Designing a minibinder for the DMP19 C-terminal domain-containing protein

The target is the DNA mimic protein DMP19 C-terminal domain-containing protein from Pigmentiphaga litoralis.

Target sequence: MTPESLVHTTDLLAQLNRVIQETLQHADNSQRPPPRVFMVYLASFFQYNVDQGGFAQLFYNARGENLAEIDDMLQEAKATTAQQSYHQAVELCLNAQPAYQEFLASDFVSASDLKNALHGVSIEYFRQGSSFLAEAADFIEASREPVDAWVRSQAPV

Starting binder: SRKELLESIIKLQVELFKQMIKEADDDQLEELAKAWFDFNGKQLKKNNLDDLTDEELDEIIKAHKEFLKELIKLRKKFKKEKKEKKK

The predicted pose of the binder on its target:
């Protein structure tokens, strides 16, 4: 992936997510977006959290929700390397349920064996040169039309 | 804008971090990971960015600029350590 393509994909994902959030905020309903549009939100959520604080931040901010939906997004995006690391992190949390609940209840800053293990997954993910944006670039580009169609369907004529 | 400046600094930090991960040996990775995740964990705890005043955003921008300088310093330290590894 060229630097220009990476900048484009980054900006596009942020733009699509912003449009989704603005549309939800101004829509006169509480309905979740269609699954394909919701995947774009999840892609933005995944990218932001993993880049900022690794899989520990991702799982902390997910609050135990949408774990299967994130996997579905990674599968649809064909983000194979990101998905492999995500699966390792999911297994750490599921194999240590009491520790995971304690981690979610924490202030994130406090040390824990689970957090340290999740940081280990993050280091290996970055060390092997993994990039969700690079893997998901075509999925993100293809997301223009579904998001645009949904936004139009939410606006009165 | 302040948010655009902050986003630009974070992007530089992430790119530098990714380069340092590739360059670091196992001992250096542990030191790098501690610095990175401790800093970002502290930023996560502080505030919701959407609710911040311009002054609060300026303080966050300052912290990120200082951390970028610390990452650059750490990278120089790692390079020096690699030159001295003939023992």
């Amino acid at each position: 992936m060229t630097p220009e393509s990476l900048v484009h994909t980054t900006d596009l994902l942020a733009q699509l997510n912003r449009v989704i959030q603005e549309t939800l905020q101004h829509a006169d309903n509480s309905q979740r977006p269609p699954p394909r549009v919701f995947m774009v939100y999840l892609a933005s959520f995944f990218q932001y959290n993993v880049d900022q604080g690794g899989f520990a931040q991702l799982f902390y901010n997910a609050r135990g929700e949408n774990l299967a939906e994130i996997d579905d997004m990674l599968q649809e995006a064909k983000a194979t390397t990101a998905q492999q690391s995500y699966h390792q992190a999911v297994e750490l949390c599921l194999n240590a349920q009491p520790a995971y609940q304690e981690f979610l209840a924490s202030d994130f800053v406090s040390a824990s064996d689970l957090k340290n293990a999740l940081h280990g997954v993050s280091i290996e993910y970055f060390r092997q040169g993994s990039s969700f944006l690079a893997e998901a670039a075509d999925f993100i580009e293809a997301s223009r039309e579904p998001v645009d169609a949904w936004v139009r369907s939410q606006a009165p004529v | 804008s302040r948010k655009e400046l902050l986003e630009s600094i974070i992007k530089l930090q992430v790119e530098l971090f990714k380069q340092m991960i590739k360059e670091a040996d196992d001992d250096q990775l542990e030191e790098l990971a501690k610095a990175w995740f401790d800093f970002n964990g502290k930023q996560l705890k502080k505030n919701n960015l959407d609710d911040l005043t311009d002054e609060e955003l300026d303080e966050i921008i300052k912290a990120h600029k200082e951390f970028l300088k610390e990452l650059i310093k750490l990278r120089k330290k790692f390079k020096k350590e690699k030159k001295e590894k003939k023992k």

All structures and binding outcomes here are computed predictions, not measurements.

Q: What does p.Ile10Asn + p.Asn40Tyr do to the starting binder?

A: The predicted effect is negative, and no reliable pose emerges. In the starting design, Ile10 in helix 1 grazes the target's Gln52, while Asn40 in helix 2 rests against it. A bulky tyrosine may crowd this spot, though either replacement could be responsible. The starting design remains the incumbent.

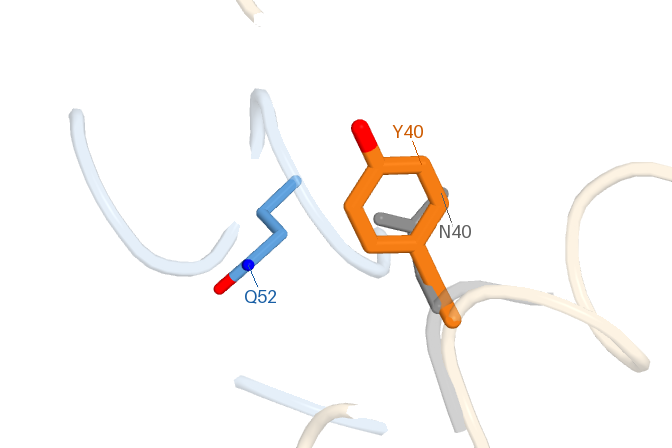
The p.Asn40Tyr replacement beside target Gln52, with the old side chain gray, the new one orange and target residues blue. Dashes in these pictures mark polar contacts in a single prediction; the text follows the consensus of the predictions, so the two can differ.

Q: How does p.Gly41Ala, in binder helix 2, fare?

A: It is predicted to improve binding. Glycine only brushes the target's Phe108 and Val109, whereas alanine packs against Phe108. The added methyl group probably fills a small hydrophobic gap, and alanine also suits a helix better than glycine. This mutant becomes the incumbent.

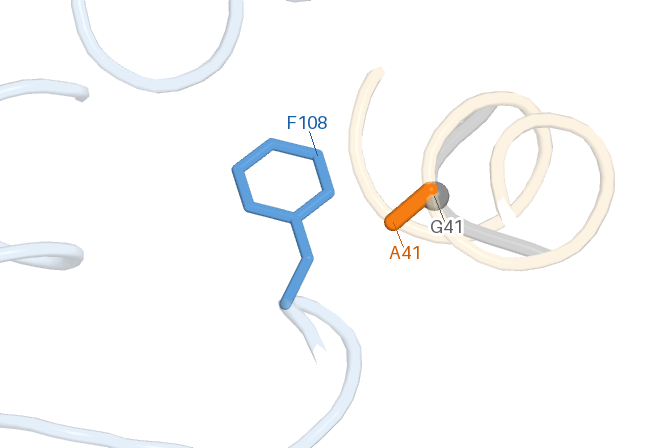
The p.Gly41Ala replacement beside target Phe108.

Q: What follows from p.Leu29Phe + p.Glu30Gln, neighbors in helix 2?

A: The predicted effect is strongly negative, and the binder cannot be placed with confidence. The incumbent's Leu29 lies against target Ile123 and Arg127, and its Glu30 just reaches Ile123. A rigid aromatic ring may be too large for the leucine's space, but the two changes are not tested apart. Neither is kept.

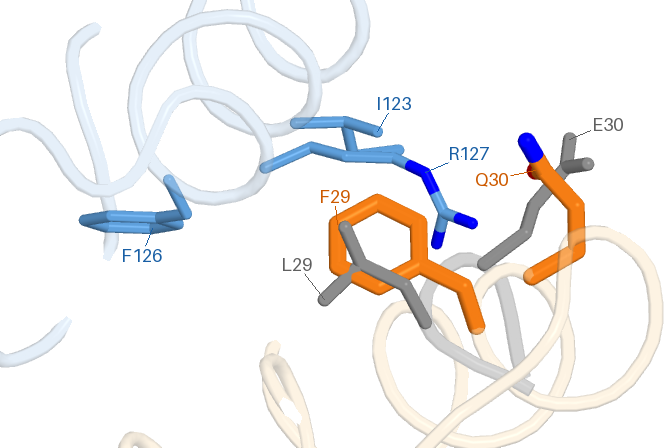
The p.Leu29Phe + p.Glu30Gln replacements with target Ile123, Phe126 and Arg127.

Q: And p.Asp26Arg + p.Leu44Tyr, toward opposite ends of that helix?

A: This pair is predicted to impair binding severely, leaving no dependable pose. Binder Asp26 sits at the edge of target Arg127, so arginine would bring like charges together. Binder Leu44 nestles against target Gln57, Tyr60 and Phe108, where tyrosine may not fit. Either could explain the loss, and the incumbent stays.

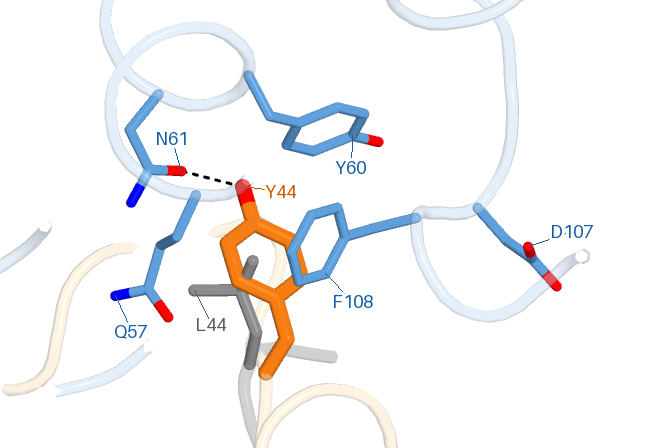
The p.Leu44Tyr replacement among target Gln57, Tyr60, Asn61, Asp107 and Phe108.

Q: What happens with p.Val14Arg + p.Leu29Asp?

A: Binding is predicted to suffer, and the pose is uncertain. Binder Val14, in helix 1, lightly touches target Asp51 and Gln52; arginine offers a complementary charge but much more bulk. Aspartate at binder position 29 could likewise pair with target Arg127, yet it puts a charge near hydrophobic Ile123, where leucine packs. Opposite charges nearby are evidently not enough, and both replacements are dropped.

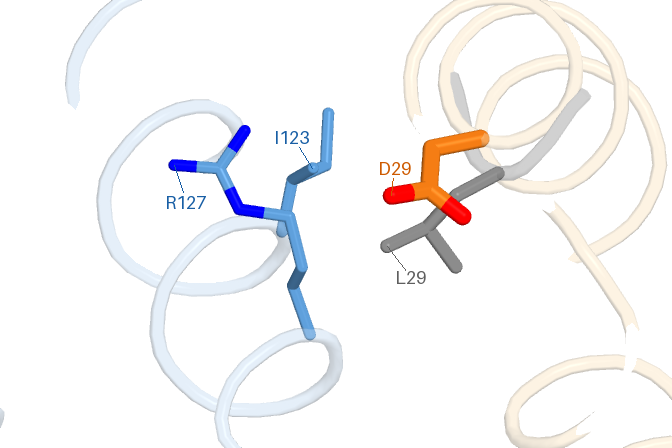
The p.Leu29Asp replacement, laid onto the incumbent's pose, with target Ile123 and Arg127.

Q: How does the binder respond to p.Phe37Leu + p.Asn40Glu in helix 2?

A: The predicted effect is negative. Binder Phe37 spreads across target Gly53, Gly54, His119, Ser122 and Phe126, while leucine merely grazes His119. Binder Asn40 packs against target Gln52 and hydrogen-bonds to its backbone. In a shifted pose, the glutamate instead meets Phe108, forms a salt bridge with Lys115 and hydrogen-bonds to His119.

Binder Lys18 and Trp36 gain packing, but Ala33, Ala41 and Leu44 lose their contacts with target Ile123, Phe108 and Gln57, respectively. The new interactions apparently do not repay the lost fit, so the incumbent stands.

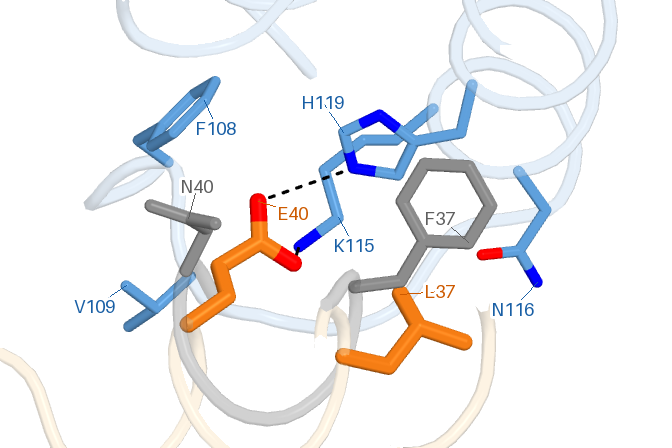
The p.Phe37Leu + p.Asn40Glu replacements with target Phe108, Val109, Lys115, Asn116 and His119, the old binder laid onto the new pose.

Q: What is the effect of p.Trp36Asp, also in helix 2?

A: It is predicted to impair binding greatly, and no credible pose results. Binder Trp36 hydrogen-bonds to the backbone of target Asp51 and Gln52. Aspartate is short, cannot donate such bonds and brings a negative charge toward Asp51, all plausible reasons for the loss. Tryptophan stays.

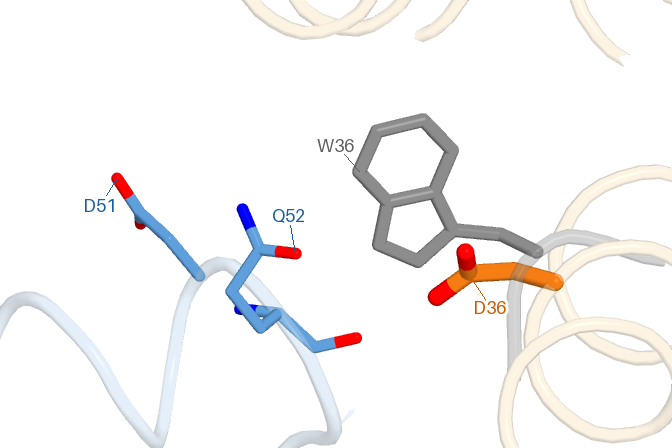
The p.Trp36Asp replacement, laid onto the incumbent's pose, with target Asp51 and Gln52.

Q: Where does p.Ile10Glu + p.Lys22Val lead, both in helix 1?

A: The predicted effect is positive. Binder Ile10 only skims target Gln52, and neither Glu10 nor either residue at position 22 holds a lasting contact. Elsewhere, binder Phe17 gains packing against target Asp51, and Glu30 and Lys34 against Ile123. Binder Lys18 loses its salt bridge to Asp51, and Leu44 its contact with Gln57. These exchanges do not clearly explain the gain. Both replacements carry forward.

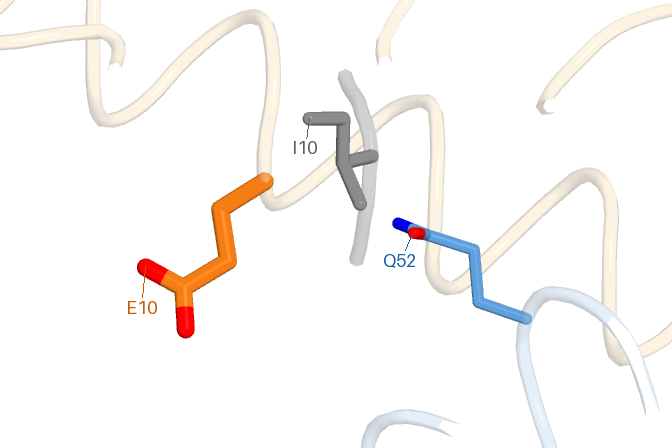
The p.Ile10Glu replacement near target Gln52.

Q: What does p.Trp36Lys do to this incumbent?

A: The predicted effect is sharply negative, with no trustworthy pose. Here binder Trp36 hydrogen-bonds to the backbone of target Asp51 and leans on Gln52. Lysine can donate hydrogen bonds too, but in this setting its flexible chain may be a poor substitute for the ring's packing. The mutant is set aside.

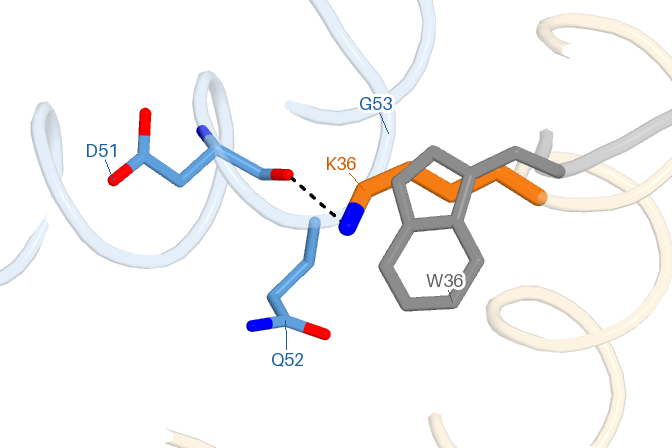
The p.Trp36Lys replacement with target Asp51, Gln52 and Gly53.

Q: How does p.Leu29Ala turn out?

A: This replacement is predicted to improve binding. Binder Leu29 contacts target Ile123, Phe126 and Arg127; alanine keeps only Arg127, and the pose shifts. Binder Val14 now packs against target Asp51, Lys18 regains its salt bridge there, and the backbone of Ala24 hydrogen-bonds to Arg127. The recently gained contacts of binder Phe17, Glu30 and Lys34 disappear.

A small, uncharged side chain may let the binder settle more favorably, which would also fit the results of the mutants carrying phenylalanine or aspartate here. Ala29 joins the incumbent.

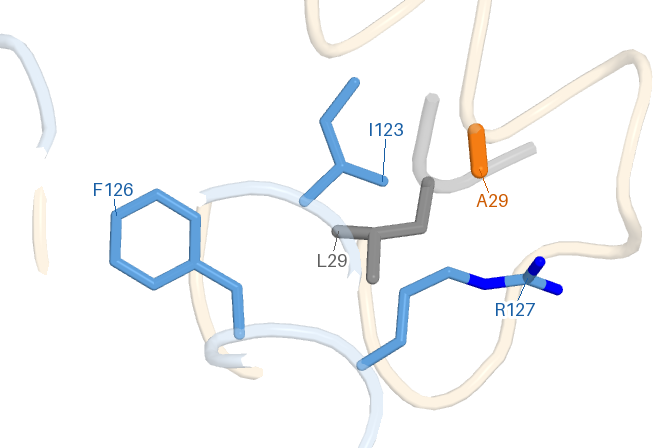
The p.Leu29Ala replacement with target Ile123, Phe126 and Arg127.

Q: What comes of p.Asp26Trp, early in helix 2?

A: It is predicted to impair binding. Binder Asp26 now forms a salt bridge with target Arg127, which tryptophan trades for packing against Ile123, Glu124 and Arg127. Binder Val14, Phe37 and Leu44 also lose contact with target Asp51, Ile123 and Tyr60, respectively. The charge pair seems worth more than the added surface, and aspartate is retained.

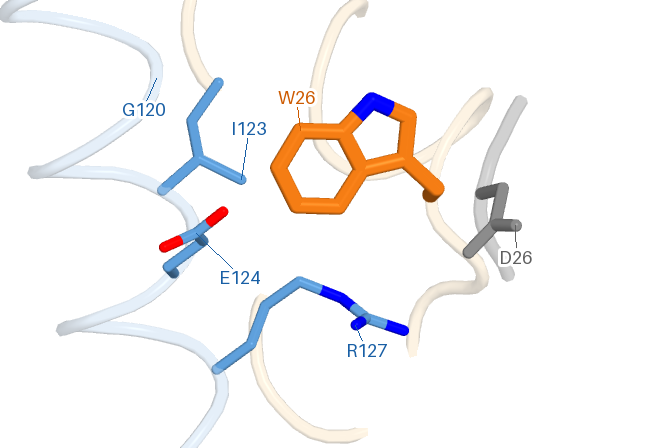
The p.Asp26Trp replacement with target Gly120, Ile123, Glu124 and Arg127.

Q: What about p.Arg75Gln, in helix 3?

A: The predicted effect is essentially neutral. Neither side chain makes steady contact with the target, so this charge appears to matter little to the interface. The incumbent is unchanged.

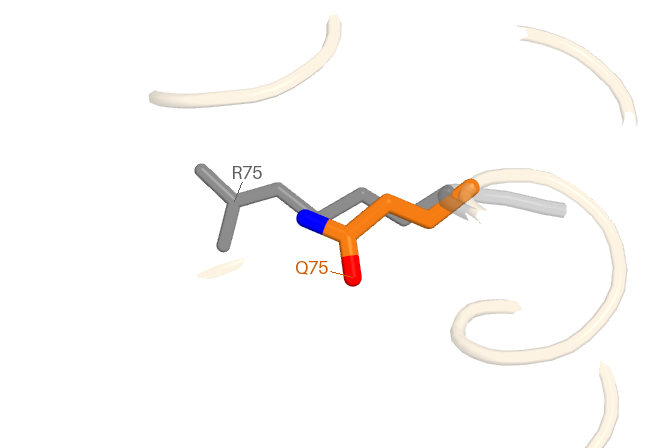
The p.Arg75Gln replacement, with no target residue near enough to draw.

Q: How does p.Trp36Lys + p.Asn47Gln + p.Ile60Val compare?

A: Together they are predicted to improve binding. Binder Trp36 hydrogen-bonds to the backbone of target Asp51 and Gln52, and lysine preserves the bond to Gln52. Binder positions 47, in a loop, and 60, in helix 3, have no stable target contact before or after. Binder Phe37 moves from target Ile123 and Phe126 toward Gly54 and Ser122, Lys18 gains Phe126, and Asn40 loses its hydrogen bond to the Gln52 backbone.

Lysine alone was strongly unfavorable earlier, so context matters: the pose adopted with Ala29, or the accompanying replacements, may accommodate it. No single change can take the credit, and all three are kept.

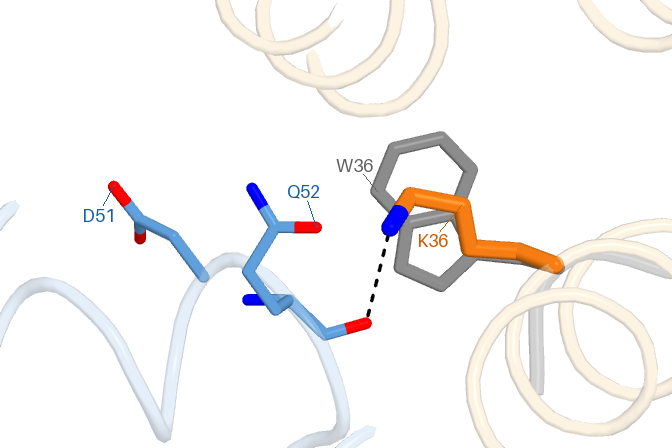
The p.Trp36Lys replacement with target Asp51 and Gln52.

Q: What results from p.Glu30Ile + p.Lys46Tyr?

A: The predicted effect is positive. Binder Glu30 has only a glancing contact with target Ile123, and neither Ile30 nor either residue at loop position 46 engages the target steadily. Nearby, binder Gln47 gains a hydrogen bond to target Asn61, while Phe37 leaves Gly54 and Lys45 leaves Val109. The benefit may be indirect, perhaps through a repositioned loop. This mutant becomes the incumbent.

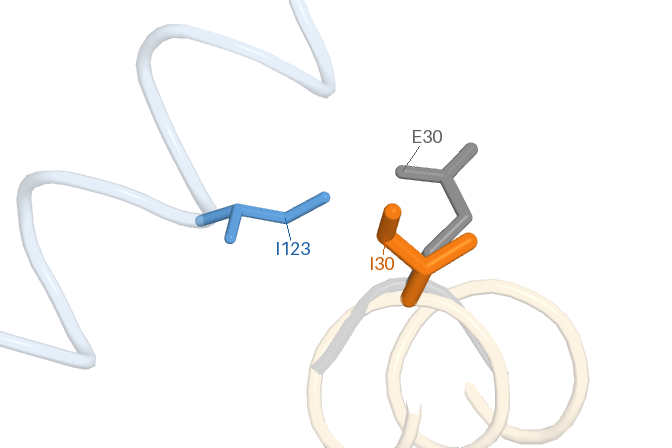
The p.Glu30Ile replacement near target Ile123.

Q: What does p.Ala24Ser + p.Phe37Lys + p.Gln47Arg bring?

A: It is predicted to impair binding heavily, and the pose is no longer well defined. The incumbent's Ala24, in a loop, bonds to target Arg127 through its backbone, which serine could in principle still do. Binder Phe37 covers target Gly53, His119 and Ser122, and Gln47 hydrogen-bonds to Asn61. Putting a charge in place of the central ring is a likely cause, though it is not isolated. None is kept.

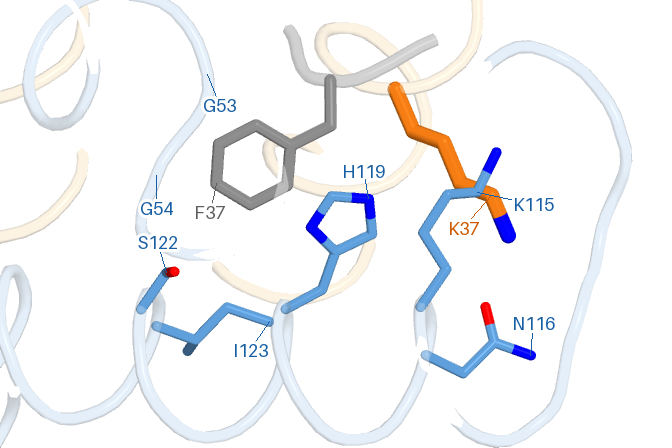
The p.Phe37Lys replacement, laid onto the incumbent's pose, with target Gly53, Gly54, Lys115, Asn116, His119, Ser122 and Ile123.

The best design overall carries p.Ile10Glu + p.Lys22Val + p.Leu29Ala + p.Glu30Ile + p.Trp36Lys + p.Gly41Ala + p.Lys46Tyr + p.Asn47Gln + p.Ile60Val. It is predicted to bind far better than the start, with a confidently modelled interface.

Final binder: SRKELLESIEKLQVELFKQMIVEADDDQAIELAKAKFDFNAKQLKYQNLDDLTDEELDEVIKAHKEFLKELIKLRKKFKKEKKEKKK

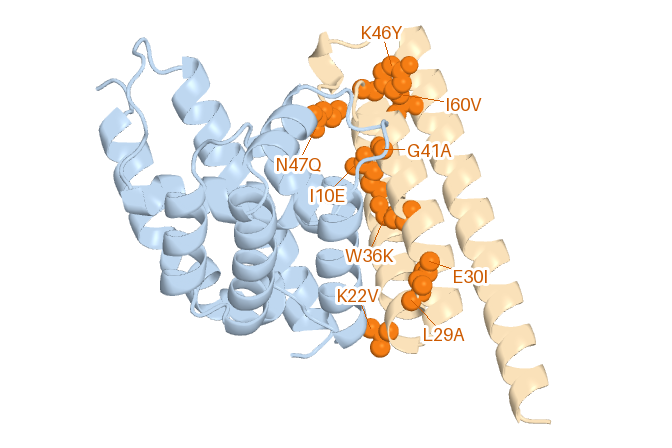
The final complex, with the target pale blue, the binder pale orange and side chains that differ from the start as orange spheres.

Q: What does this target want from a binder?

A: The predictions favor close packing along binder helix 2: aromatic Phe37 over target Gly53, His119 and Ser122, small Ala29 and Ala33 against Arg127 and Ile123, Ala41 against Phe108 and Val109, and Leu44 beside Gln57, Tyr60 and Phe108. Helix 1 adds hydrophobic Val14 against target Asp51, and Phe17 and Ile21 against Phe126.

Complementary polar groups complete the modelled interface. Binder Lys18 pairs with target Asp51, while Asp26 and the Ala24 backbone hold Arg127. The amides of binder Asn40 and Gln47 bond to target Gln57 and Asn61. Position 36 suits a long hydrogen-bond donor reaching the target's Gln52 backbone, either tryptophan or, in a suitable context, lysine.

The predictions argue against aspartate at binder position 36, giving up the acid at 26, and lowering hopes onto extra bulk or nearby opposite charges alone. With less certainty, since the replacements come in combination, they also disfavor losing Phe37, large aromatics at 29, 40 or 44, and a charge at 29.